Student: Our target is the cellobiose dehydrogenase cytochrome domain-containing protein from Agaricineae. Every structure and every binding result we discuss is computed; none has been measured.
Target sequence: MRWAATCLIIFTLFAELCLSQTTQIGYLAHNFTLSALNATLPNTNATGAPLVLGQNGASGGITFYVTSTYASFPYNDYPALGLVDKGLRAYGSTGRWITNATAVTSGGTLGWVTTTLYAHAAPEIYSVVRLPAYEYPLLAANGFHNLWSLCPFSGNRPQTNIVFNVTANIPPPPYLGFDPSLCYDVVVTVIPVEGHNEW
Starting binder: GKEFQPGVDFDKLLKDPNADPEDTAFNQKVFLIRLKATGFSNEVIQDVFDQLEKQFMKQFKGKPELAKKDIKELKEVLKKLQAMQ

Here is the predicted structure of the unmutated complex.
């Protein structure tokens, strides 16, 4: 009896400690942009390479986006992003919320969808974490801030896009054209639009 | 080719009289797969397929044997997608 109770107490203490290892924040009061910092090599600044919504196919009143470096897709039709109830949003030029970040899969992009014709629930999987090594909060999906990569995509005007959990053993989906061996690890920084640091 | 091209507007592609039916059907297949992966319901995927089929048959009415084959393959993909969780 005593040894069984001791084992239960130790297990519950470890479970509580494991659950408290990383603080995830699912709401930000201010709009923001995203940038990518190289996770393994030096960066020239604390923010990183600016990220934008890059086009990735449209039909039937549904538009898909990826998250591209501005250098590889020099358009910024969604200059403000939001985080509400763990849903990551992009706001159009009219300020209307109609664009949601999609759920992530291993080897899939940080993707977005916009539609005015069909209901689409925002996946509640996005959060930010603040780590001492970084000046800005970091974006997380499914609680992971450290599974992002930048991957050059193929094509005549190739985009460099954010991909989640790249591994050599998981082939890209057929709608994504990248070579996992060309990817490099990044963290995604969350940069306040109004210059506030009230995260 | 058979590679999905980022930034393609499929509604414009379906109106191109010079488009190859096999390439068009491949791009439509990839788009349907992406709808399922994104979490759209089977009802939405069916509605989008019905629009794509209608435009495909209109666009390629001068190539009926190729269009029939390609639509059959698209219908098989749709059934597989609708059977997934």
């Amino acid at each position: 009896m005593r040894w069984a109770a001791t084992c239960l107490i130790i297990f519950t203490l470890f479970a509580e400690l494991c659950l408290s290892q990383t603080t995830q924040i699912g709401y930000l009061a201010h709009n923001f942009t995203l940038s990518a910092l190289n996770a393994t090599l030096p960066n020239t600044n604390a923010t990183g390479a600016p990220l934008v919504l890059g086009q990735n196919g449209a039909s039937g009143g549904i538009t898909f986006y990826v998250t591209s470096t501005y250098a590889s897709f020099p358009y910024n039709d969604y200059p403000a992003l939001g985080l509400v109830d763990k849903g990551l949003r992009a706001y159009g030029s009219t300020g209307r919320w109609i664009t949601n970040a999609t759920a992530v899969t291993s080897g899939g992009t940080l993707g977005w969808v916009t539609t005015t014709l069909y209901a689409h629930a925002a996946p509640e999987i996005y959060s930010v974490v603040r780590l001492p090594a970084y000046e800005y909060p970091l974006l997380a999906a499914n609680g992971f801030h450290n599974l992002w990569s930048l991957c050059p995509f193929s094509g005549n005007r190739p985009q460099t896009n954010i991909v989640f959990n790249v591994t050599a053993n998981i082939p890209p989906p057929p709608y994504l054209g990248f070579d996992p061996s060309l990817c490099y690890d990044v963290v995604v920084t969350v940069i306040p639009v109004e210059g506030h640091n009230e995260w | 080719g058979k590679e999905f091209q980022p930034g393609v507007d499929f509604d414009k592609l379906l109106k191109d009289p010079n488009a190859d039916p096999e390439d068009t059907a491949f791009n439509q297949k990839v788009f349907l797969i992406r709808l399922k992966a994104t979490g759209f319901s089977n009802e939405v995927i069916q509605d989008v397929f019905d629009q794509l089929e209608k435009q495909f048959m209109k666009q390629f009415k001068g190539k009926p044997e190729l269009a029939k084959k390609d639509i059959k393959e698209l219908k098989e993909v749709l059934k597989k997608l609708q059977a997934m969780q």

Student: Trial 1 combines D9E/R34K. Asp9, in a loop, only grazes target Ala58. Arg34, on helix 2, hydrogen-bonds to the side chain and backbone of target Asn56 and packs against Asn56, Phe64 and Tyr175. Lysine keeps the positive charge, so is that enough?

Tutor: Predicted binding is sharply reduced, and the starting design remains the incumbent. The model settles on no reliable placement for either new residue, so there are no new contacts to read. Lysine has fewer hydrogen-bonding groups than arginine, which may matter beside Asn56, but the two mutations are not separated.

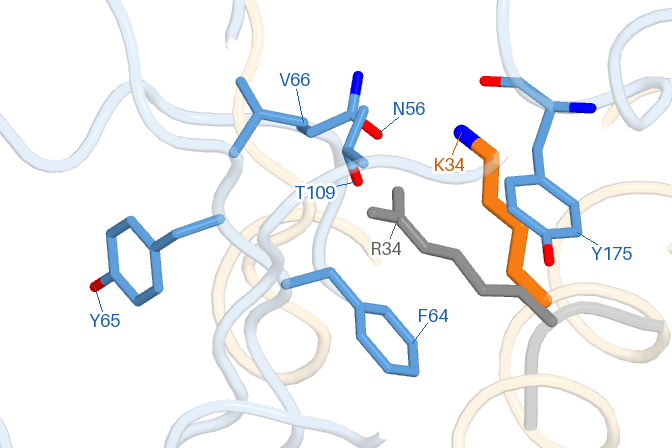
Close-up of R34K, the variant laid onto the earlier design's pose, with the old side chain gray, the new one orange and target residues Asn56, Phe64, Tyr65, Val66, Thr109 and Tyr175 blue. Dashes in these pictures mark polar contacts in a single prediction; the text goes by what most predictions agree on, which may be fewer bonds.

Student: Trial 2 is F4H/F40L. Phe4, in the N-terminal loop, packs on target Asn56 and Tyr175. Phe40, in the loop after helix 2, covers target Ile62, Phe64, Val113 and His120. What follows?

Tutor: The variant scores below the incumbent, which stays. The pose shifts: His4 now packs on target Phe73 and Tyr75 and hydrogen-bonds to Asp77, while Leu40 keeps only His120. Leucine is smaller than phenylalanine and not aromatic, so it probably covers less of this greasy patch, though His4 may share the blame.

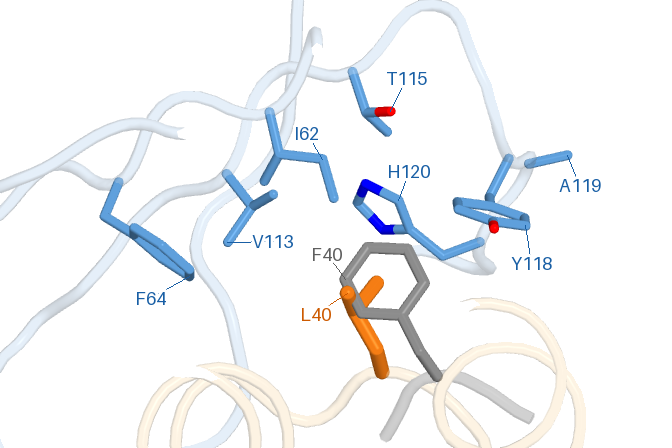
Close-up of F40L with target residues Ile62, Phe64, Val113, Thr115, Tyr118, Ala119 and His120.

Student: In trial 3 the mutations are P6F/I33M. Pro6, in the N-terminal loop, lightly touches target Gln55, Asn56 and Gln159. Ile33, on helix 2, packs on target Pro174 and Tyr175. Is a bulkier residue 6 useful?

Tutor: The pair is predicted to bind better, and it becomes the incumbent. Phe6 packs on target Asn56, Val66 and Phe153, whereas Met33 only brushes Tyr175. The large aromatic ring at 6 plausibly supplies the gain by adding nonpolar contact, but no variant tests it without Met33.

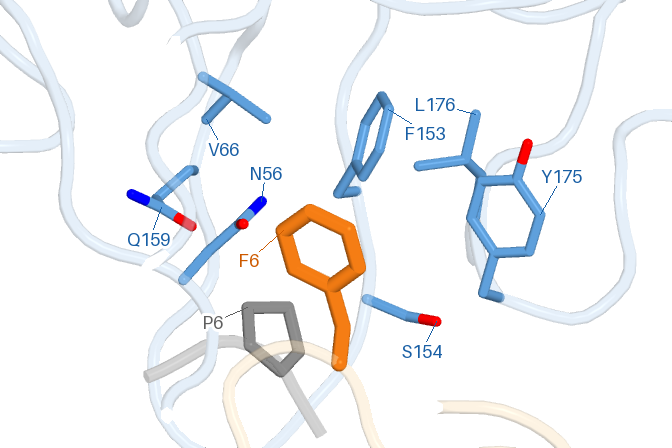
Close-up of P6F with target residues Asn56, Val66, Phe153, Ser154, Gln159, Tyr175 and Leu176.

Student: Trial 4 applies R34Y/F40Q to that design. Arg34 still hydrogen-bonds to target Asn56, side chain and backbone, and packs on Phe64. Phe40 packs on Ile62, Val113, Tyr118 and His120. Can tyrosine and glutamine take over?

Tutor: By the score this variant is far inferior, so the incumbent holds. Neither replacement is placed with confidence, and the contacts cannot say which hurts more. One likely factor is polarity: glutamine puts a polar group where Phe40 met mostly nonpolar side chains.

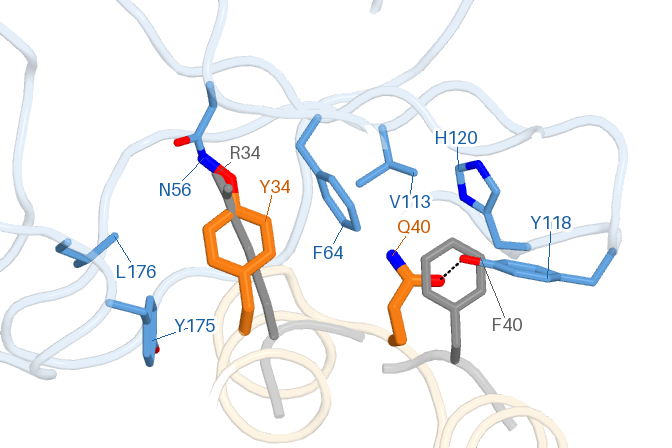
Close-up of R34Y and F40Q with target residues Asn56, Phe64, Val113, Tyr118, His120, Tyr175 and Leu176.

Student: Trial 5 is a single mutation, V48L. Val48 sits on helix 3 and packs on target Tyr118. Leucine is also nonpolar and only slightly larger. Does it matter?

Tutor: Predicted affinity decreases greatly, and the incumbent is kept. The model gives no dependable position for Leu48, so the contacts do not explain the size of the drop. Because the mutation stands alone, though, the loss belongs to it.

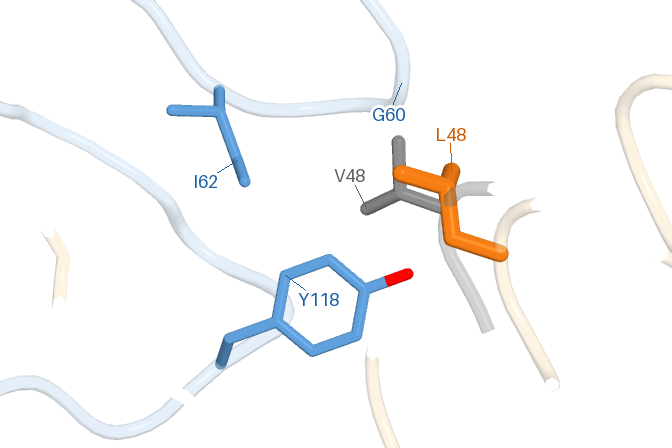
Close-up of V48L, the variant laid onto the earlier design's pose, with target residues Gly60, Ile62 and Tyr118.

Student: Trial 6 is V30F/L35M, both on helix 2. Val30 packs on target Tyr175, and Leu35 packs on Ile62 and Phe64. How does the pair fare?

Tutor: It scores above the incumbent and replaces it. Phe30 reaches Pro174 as well as Tyr175, while Met35 keeps both of Leu35's contacts. Phe40 regains packing on Phe64, though Asp47 loses its hydrogen bond to Tyr118. The larger aromatic side chain at 30 may help by covering more nonpolar surface; Met35's share is unknown.

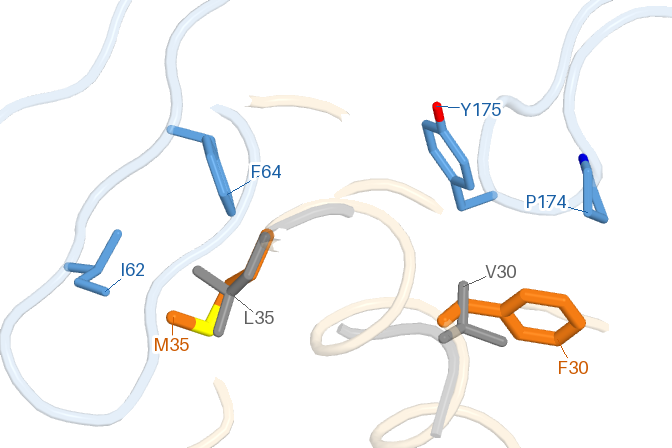
Close-up of V30F and L35M with target residues Ile62, Phe64, Pro174 and Tyr175.

Student: Trial 7 tries F10Y/T38D. Phe10, on helix 1, pairs through its backbone with target Ala58 and packs on Ser59. Thr38, on helix 2, packs on Phe64 and Thr102. What does a negative charge at 38 do?

Tutor: The pair is predicted to bind much worse, and the incumbent stays. Tyr10 keeps the backbone hydrogen bond but not the Ser59 packing. Asp38 holds its predecessor's contacts and adds a hydrogen bond from its backbone to His120. Elsewhere, Arg34 loses its hydrogen bonds to Asn56. A charge beside Phe64 is a plausible cost, but Tyr10 changed too.

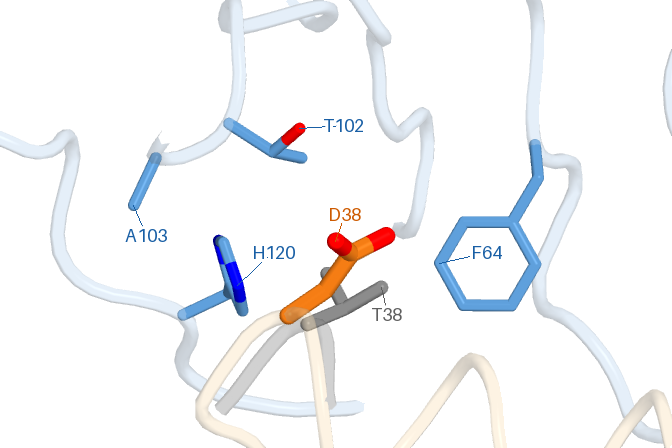
Close-up of T38D with target residues Phe64, Thr102, Ala103 and His120.

Student: Trial 8 is D11W/F30K. Asp11, on helix 1, lightly touches target Ala58, Ser59 and Gly60; Phe30 packs on Pro174 and Tyr175. Could tryptophan make up for losing the phenylalanine?

Tutor: Not according to the prediction, which puts binding far below the incumbent's; that design is retained. Trp11 hydrogen-bonds to the backbone of Ala58 and packs on Ser59, but Lys30 has no lasting target contact, and the whole pose differs. Swapping an aromatic ring for a charged chain probably costs packing at 30, though Trp11 could also be disruptive.

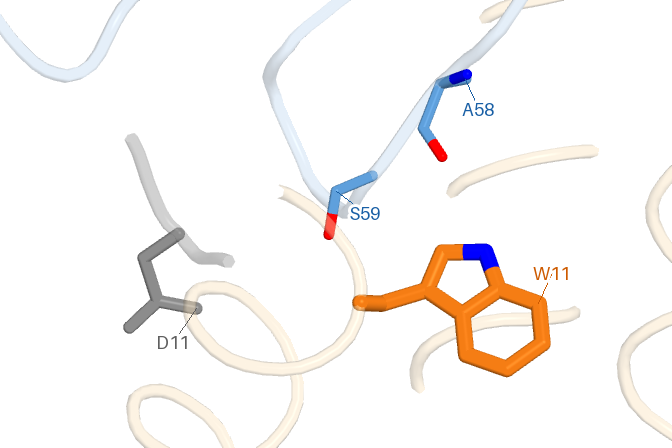
Close-up of D11W, the old binder laid onto the new pose, with target residues Ala58 and Ser59.

Student: Trial 9 is F30T/V44I. Phe30 packs on target Pro174 and Tyr175, and Val44, on helix 3, packs on Tyr118. Is threonine gentler than lysine there?

Tutor: The score again falls far below the incumbent's, and nothing is carried forward. Thr30 keeps Tyr175 but loses Pro174; Ile44 still packs on Tyr118. Threonine is smaller and more polar than phenylalanine, which may explain part of the loss. Ile44's contribution cannot be separated.

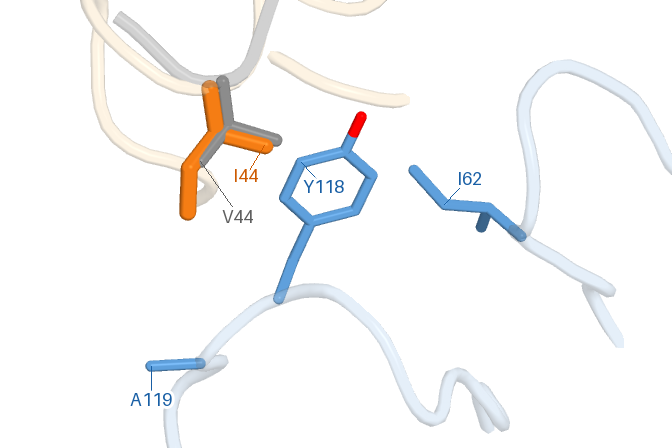
Close-up of V44I with target residues Ile62, Tyr118 and Ala119.

Student: Trial 10 changes one residue, R34M. Arg34 hydrogen-bonds to the side chain and backbone of target Asn56 and packs on Phe64 and Tyr175. Would a long nonpolar chain do?

Tutor: Predicted affinity drops steeply, so the incumbent keeps Arg34. Met34 gets no trustworthy placement. Methionine lacks arginine's charge and its capacity for several hydrogen bonds, a likely handicap next to Asn56. No second mutation complicates this one.

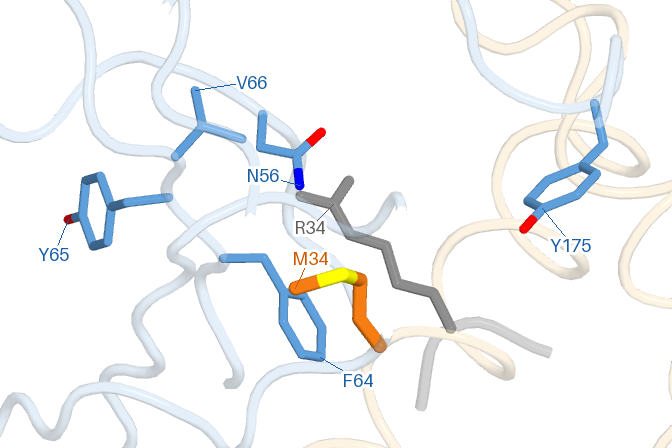
Close-up of R34M with target residues Asn56, Phe64, Tyr65, Val66 and Tyr175.

Student: Trial 11 is Q28Y. Gln28, on helix 2, makes no steady contact with the target. Does an aromatic residue change that?

Tutor: It does, and this variant is far superior by the score, becoming the incumbent. Tyr28 hydrogen-bonds to target Ser59 and packs on it. Around it, Arg34 packs on Asn56, Asp47 regains its hydrogen bond to Tyr118, and Val48 reaches Ser59, while Phe10 gives up Ser59. Tyrosine probably succeeds by joining size to a polar hydroxyl.

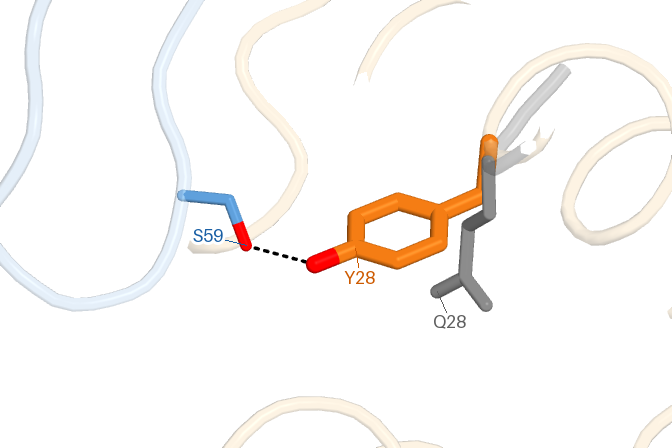
Close-up of Q28Y with target residue Ser59.

Student: Trial 12 is Y28S. Tyr28 hydrogen-bonds to and packs on target Ser59. Serine also has a hydroxyl, so is that sufficient?

Tutor: No: predicted binding is greatly reduced, and Tyr28 stays in the incumbent. Ser28 has no steady target contact, although Phe10 packs on Ser59 again. Serine is much smaller, so its hydroxyl alone seems unable to replace the tyrosine.

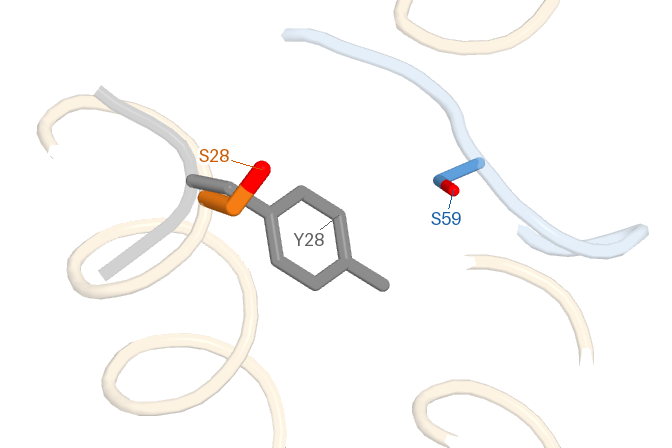
Close-up of Y28S with target residue Ser59.

Student: Trial 13 is R34Q/Q55K. Arg34 now hydrogen-bonds to the backbones of target Asn56 and Tyr175 and packs on Asn56, Phe64 and Tyr175. Gln55, on helix 3, has no steady contact. What does the prediction say?

Tutor: Binding is essentially unchanged, so the incumbent stays as it is. Gln34 packs only on Phe64, and Lys55 remains without a steady contact. Met33 and Ala37 also lose Tyr175. The contacts do not explain why so much can go at so little predicted cost.

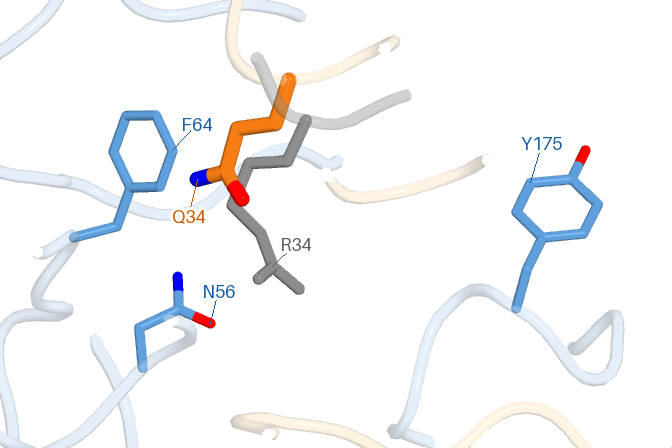
Close-up of R34Q with target residues Asn56, Phe64 and Tyr175.

Student: Trial 14 is M35A alone. Met35, on helix 2, packs on target Ile62 and Phe64. Does trimming it matter?

Tutor: The variant is inferior by the score, and the incumbent remains. Ala35 touches only Phe64, and the pose shifts. Phe4 loses Tyr175, Leu176 and Gly177, despite new contacts such as Thr38's hydrogen bond to Asn56. Alanine's small side chain likely leaves the nonpolar patch less well filled.

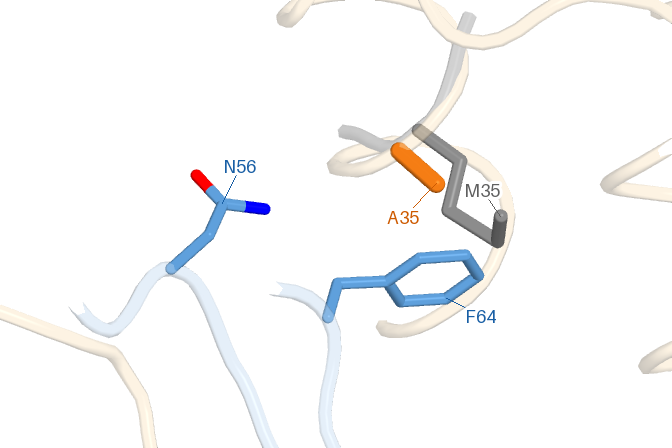
Close-up of M35A, the old binder laid onto the new pose, with target residues Asn56 and Phe64.

Student: Trial 15 is Y28F/R34M. Tyr28 hydrogen-bonds to and packs on target Ser59. Arg34 bonds to the backbones of Asn56 and Tyr175 and packs on both, plus Phe64. How do these nonpolar versions compare?

Tutor: They are predicted to bind worse, and the incumbent is unchanged. Phe28 barely meets Ser59, while Met34 retains all three packing partners without the hydrogen bonds. Both mutations remove polar groups, a reasonable explanation for the loss, but their shares are not resolved.

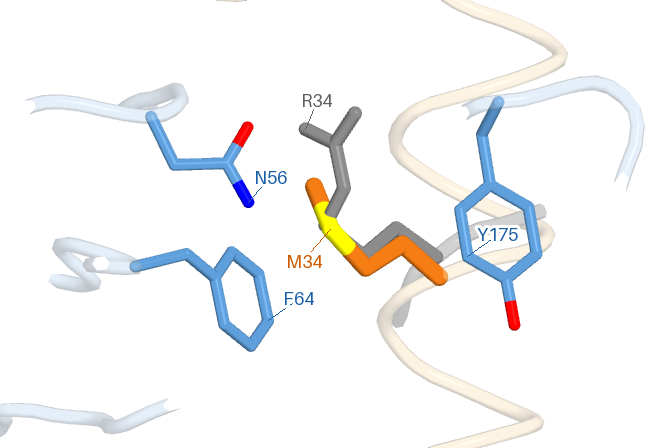
Close-up of R34M with target residues Asn56, Phe64 and Tyr175.

Student: Trial 16 is G7Q/D9T, in the N-terminal loop. Gly7 lightly touches target Gln55, Asn56 and Gly57; Asp9 does the same with Gln55, Gly57 and Ala58. Does a longer side chain at 7 find partners?

Tutor: It finds several, yet the score lands far below the incumbent's, which is kept. Gln7 hydrogen-bonds to Gln159 and the backbone of Arg157, packing on both. Thr9 still only grazes Gly57 and Ala58. Meanwhile Val8 loses its backbone pairing with Ala58, and Phe4 loses Leu176 and Gly177. Glutamine's bulk may disturb the loop, though Thr9 could contribute.

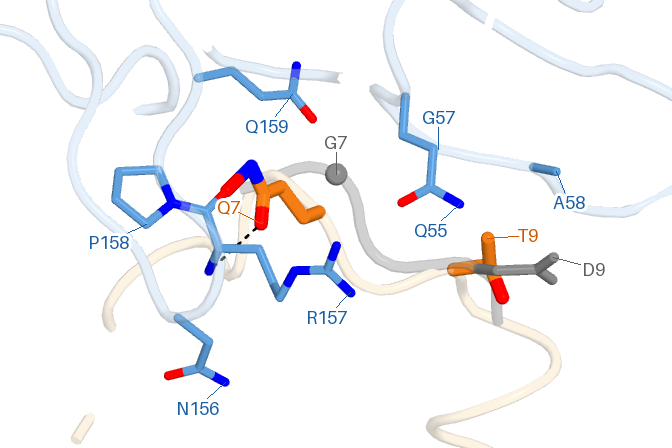
Close-up of G7Q and D9T with target residues Gln55, Gly57, Ala58, Asn156, Arg157, Pro158 and Gln159.

Student: Trial 17 is D9E/Y28L. Asp9 lightly touches target Gln55, Gly57 and Ala58; Tyr28 hydrogen-bonds to and packs on Ser59. Can leucine stand in?

Tutor: Predicted affinity decreases markedly, so the incumbent survives. Leu28 only skims Ser59, Glu9 has no steady contact, and the shifted pose costs Phe4 its packing on Tyr175, Leu176 and Gly177. Leucine cannot form tyrosine's side-chain hydrogen bond, a probable part of the loss. Glu9 may add to it.

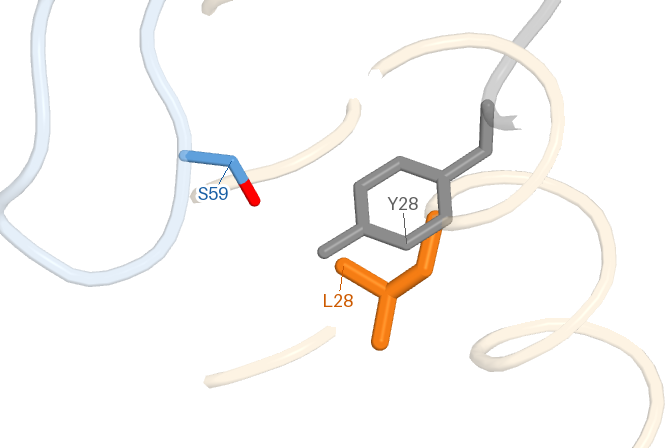
Close-up of Y28L with target residue Ser59.

Student: Trial 18 is D11E/M35W. Asp11 packs on target Ser59 and hydrogen-bonds to the backbone of Gly60. Met35 packs on Ile62 and Phe64. Is tryptophan a better filler?

Tutor: The variant scores far below the incumbent, which stands. Trp35 hydrogen-bonds to the backbone of Asn56 and packs on Phe64, but loses Ile62. Glu11 has no steady contact, and the pose is different. Tryptophan may be too bulky here, but Glu11 prevents a clean verdict.

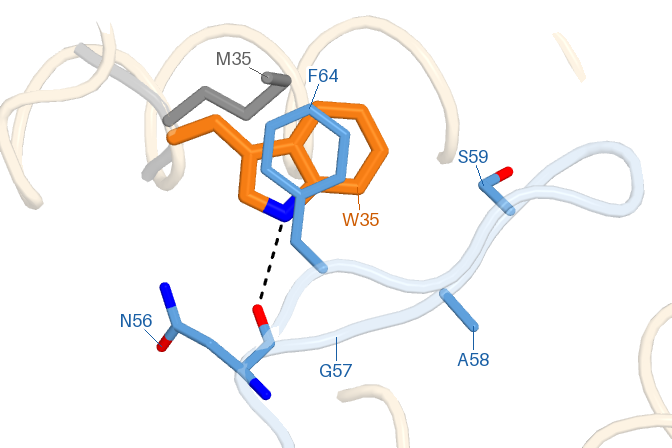
Close-up of M35W, the old binder laid onto the new pose, with target residues Asn56, Gly57, Ala58, Ser59 and Phe64.

Student: Which design finishes as the overall best?

Tutor: The one from trial 11, carrying P6F/Q28Y/V30F/I33M/L35M. It is predicted to bind far better than the start.
Final binder: GKEFQFGVDFDKLLKDPNADPEDTAFNYKFFLMRMKATGFSNEVIQDVFDQLEKQFMKQFKGKPELAKKDIKELKEVLKKLQAMQ

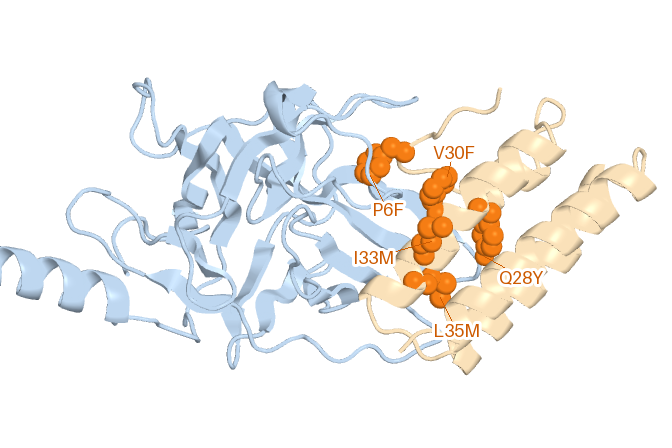
The whole final complex, target pale blue and binder pale orange, with side chains that differ from the start as orange spheres.

Student: What does this target want from a binder?

Tutor: The predictions favor a mostly nonpolar helix 2 with polar groups at chosen points. Position 28 has the clearest lesson: tyrosine, with both size and a hydroxyl, suits Ser59. Serine alone is much worse, and phenylalanine and leucine also lose, each alongside another mutation.

At 30, phenylalanine suits Pro174 and Tyr175; lysine and threonine both accompany large losses, though never alone. At 35, methionine suits Ile62 and Phe64. Alanine is worse by itself, tryptophan fails beside Glu11, and leucine is never compared separately. Phe40 covers the same patch, and both leucine and glutamine there come with losses in paired trials.

Position 34 favors arginine near Asn56 and Tyr175. Methionine alone is much worse, but glutamine, with Lys55, is about equal, so arginine is not strictly required. Lysine and tyrosine appear only in losing pairs.

In the N-terminal loop, Phe6 offers aromatic packing on Val66 and Phe153, although its gain is shared with Met33. Val8 and Phe10 pair with Ala58 through their backbones, so changes nearby deserve caution: every trial altering 7, 9 or 11 loses heavily, always in combination.

On helix 3, Val44, Asp47, Val48 and Gln51 gather around Tyr118. Keep valine at 48, since leucine alone is predicted to be much worse. Above all, avoid trading nonpolar packing for charge, and don't count new contacts as proof of gain: Gln7 and Trp35 both make them in variants that score far lower.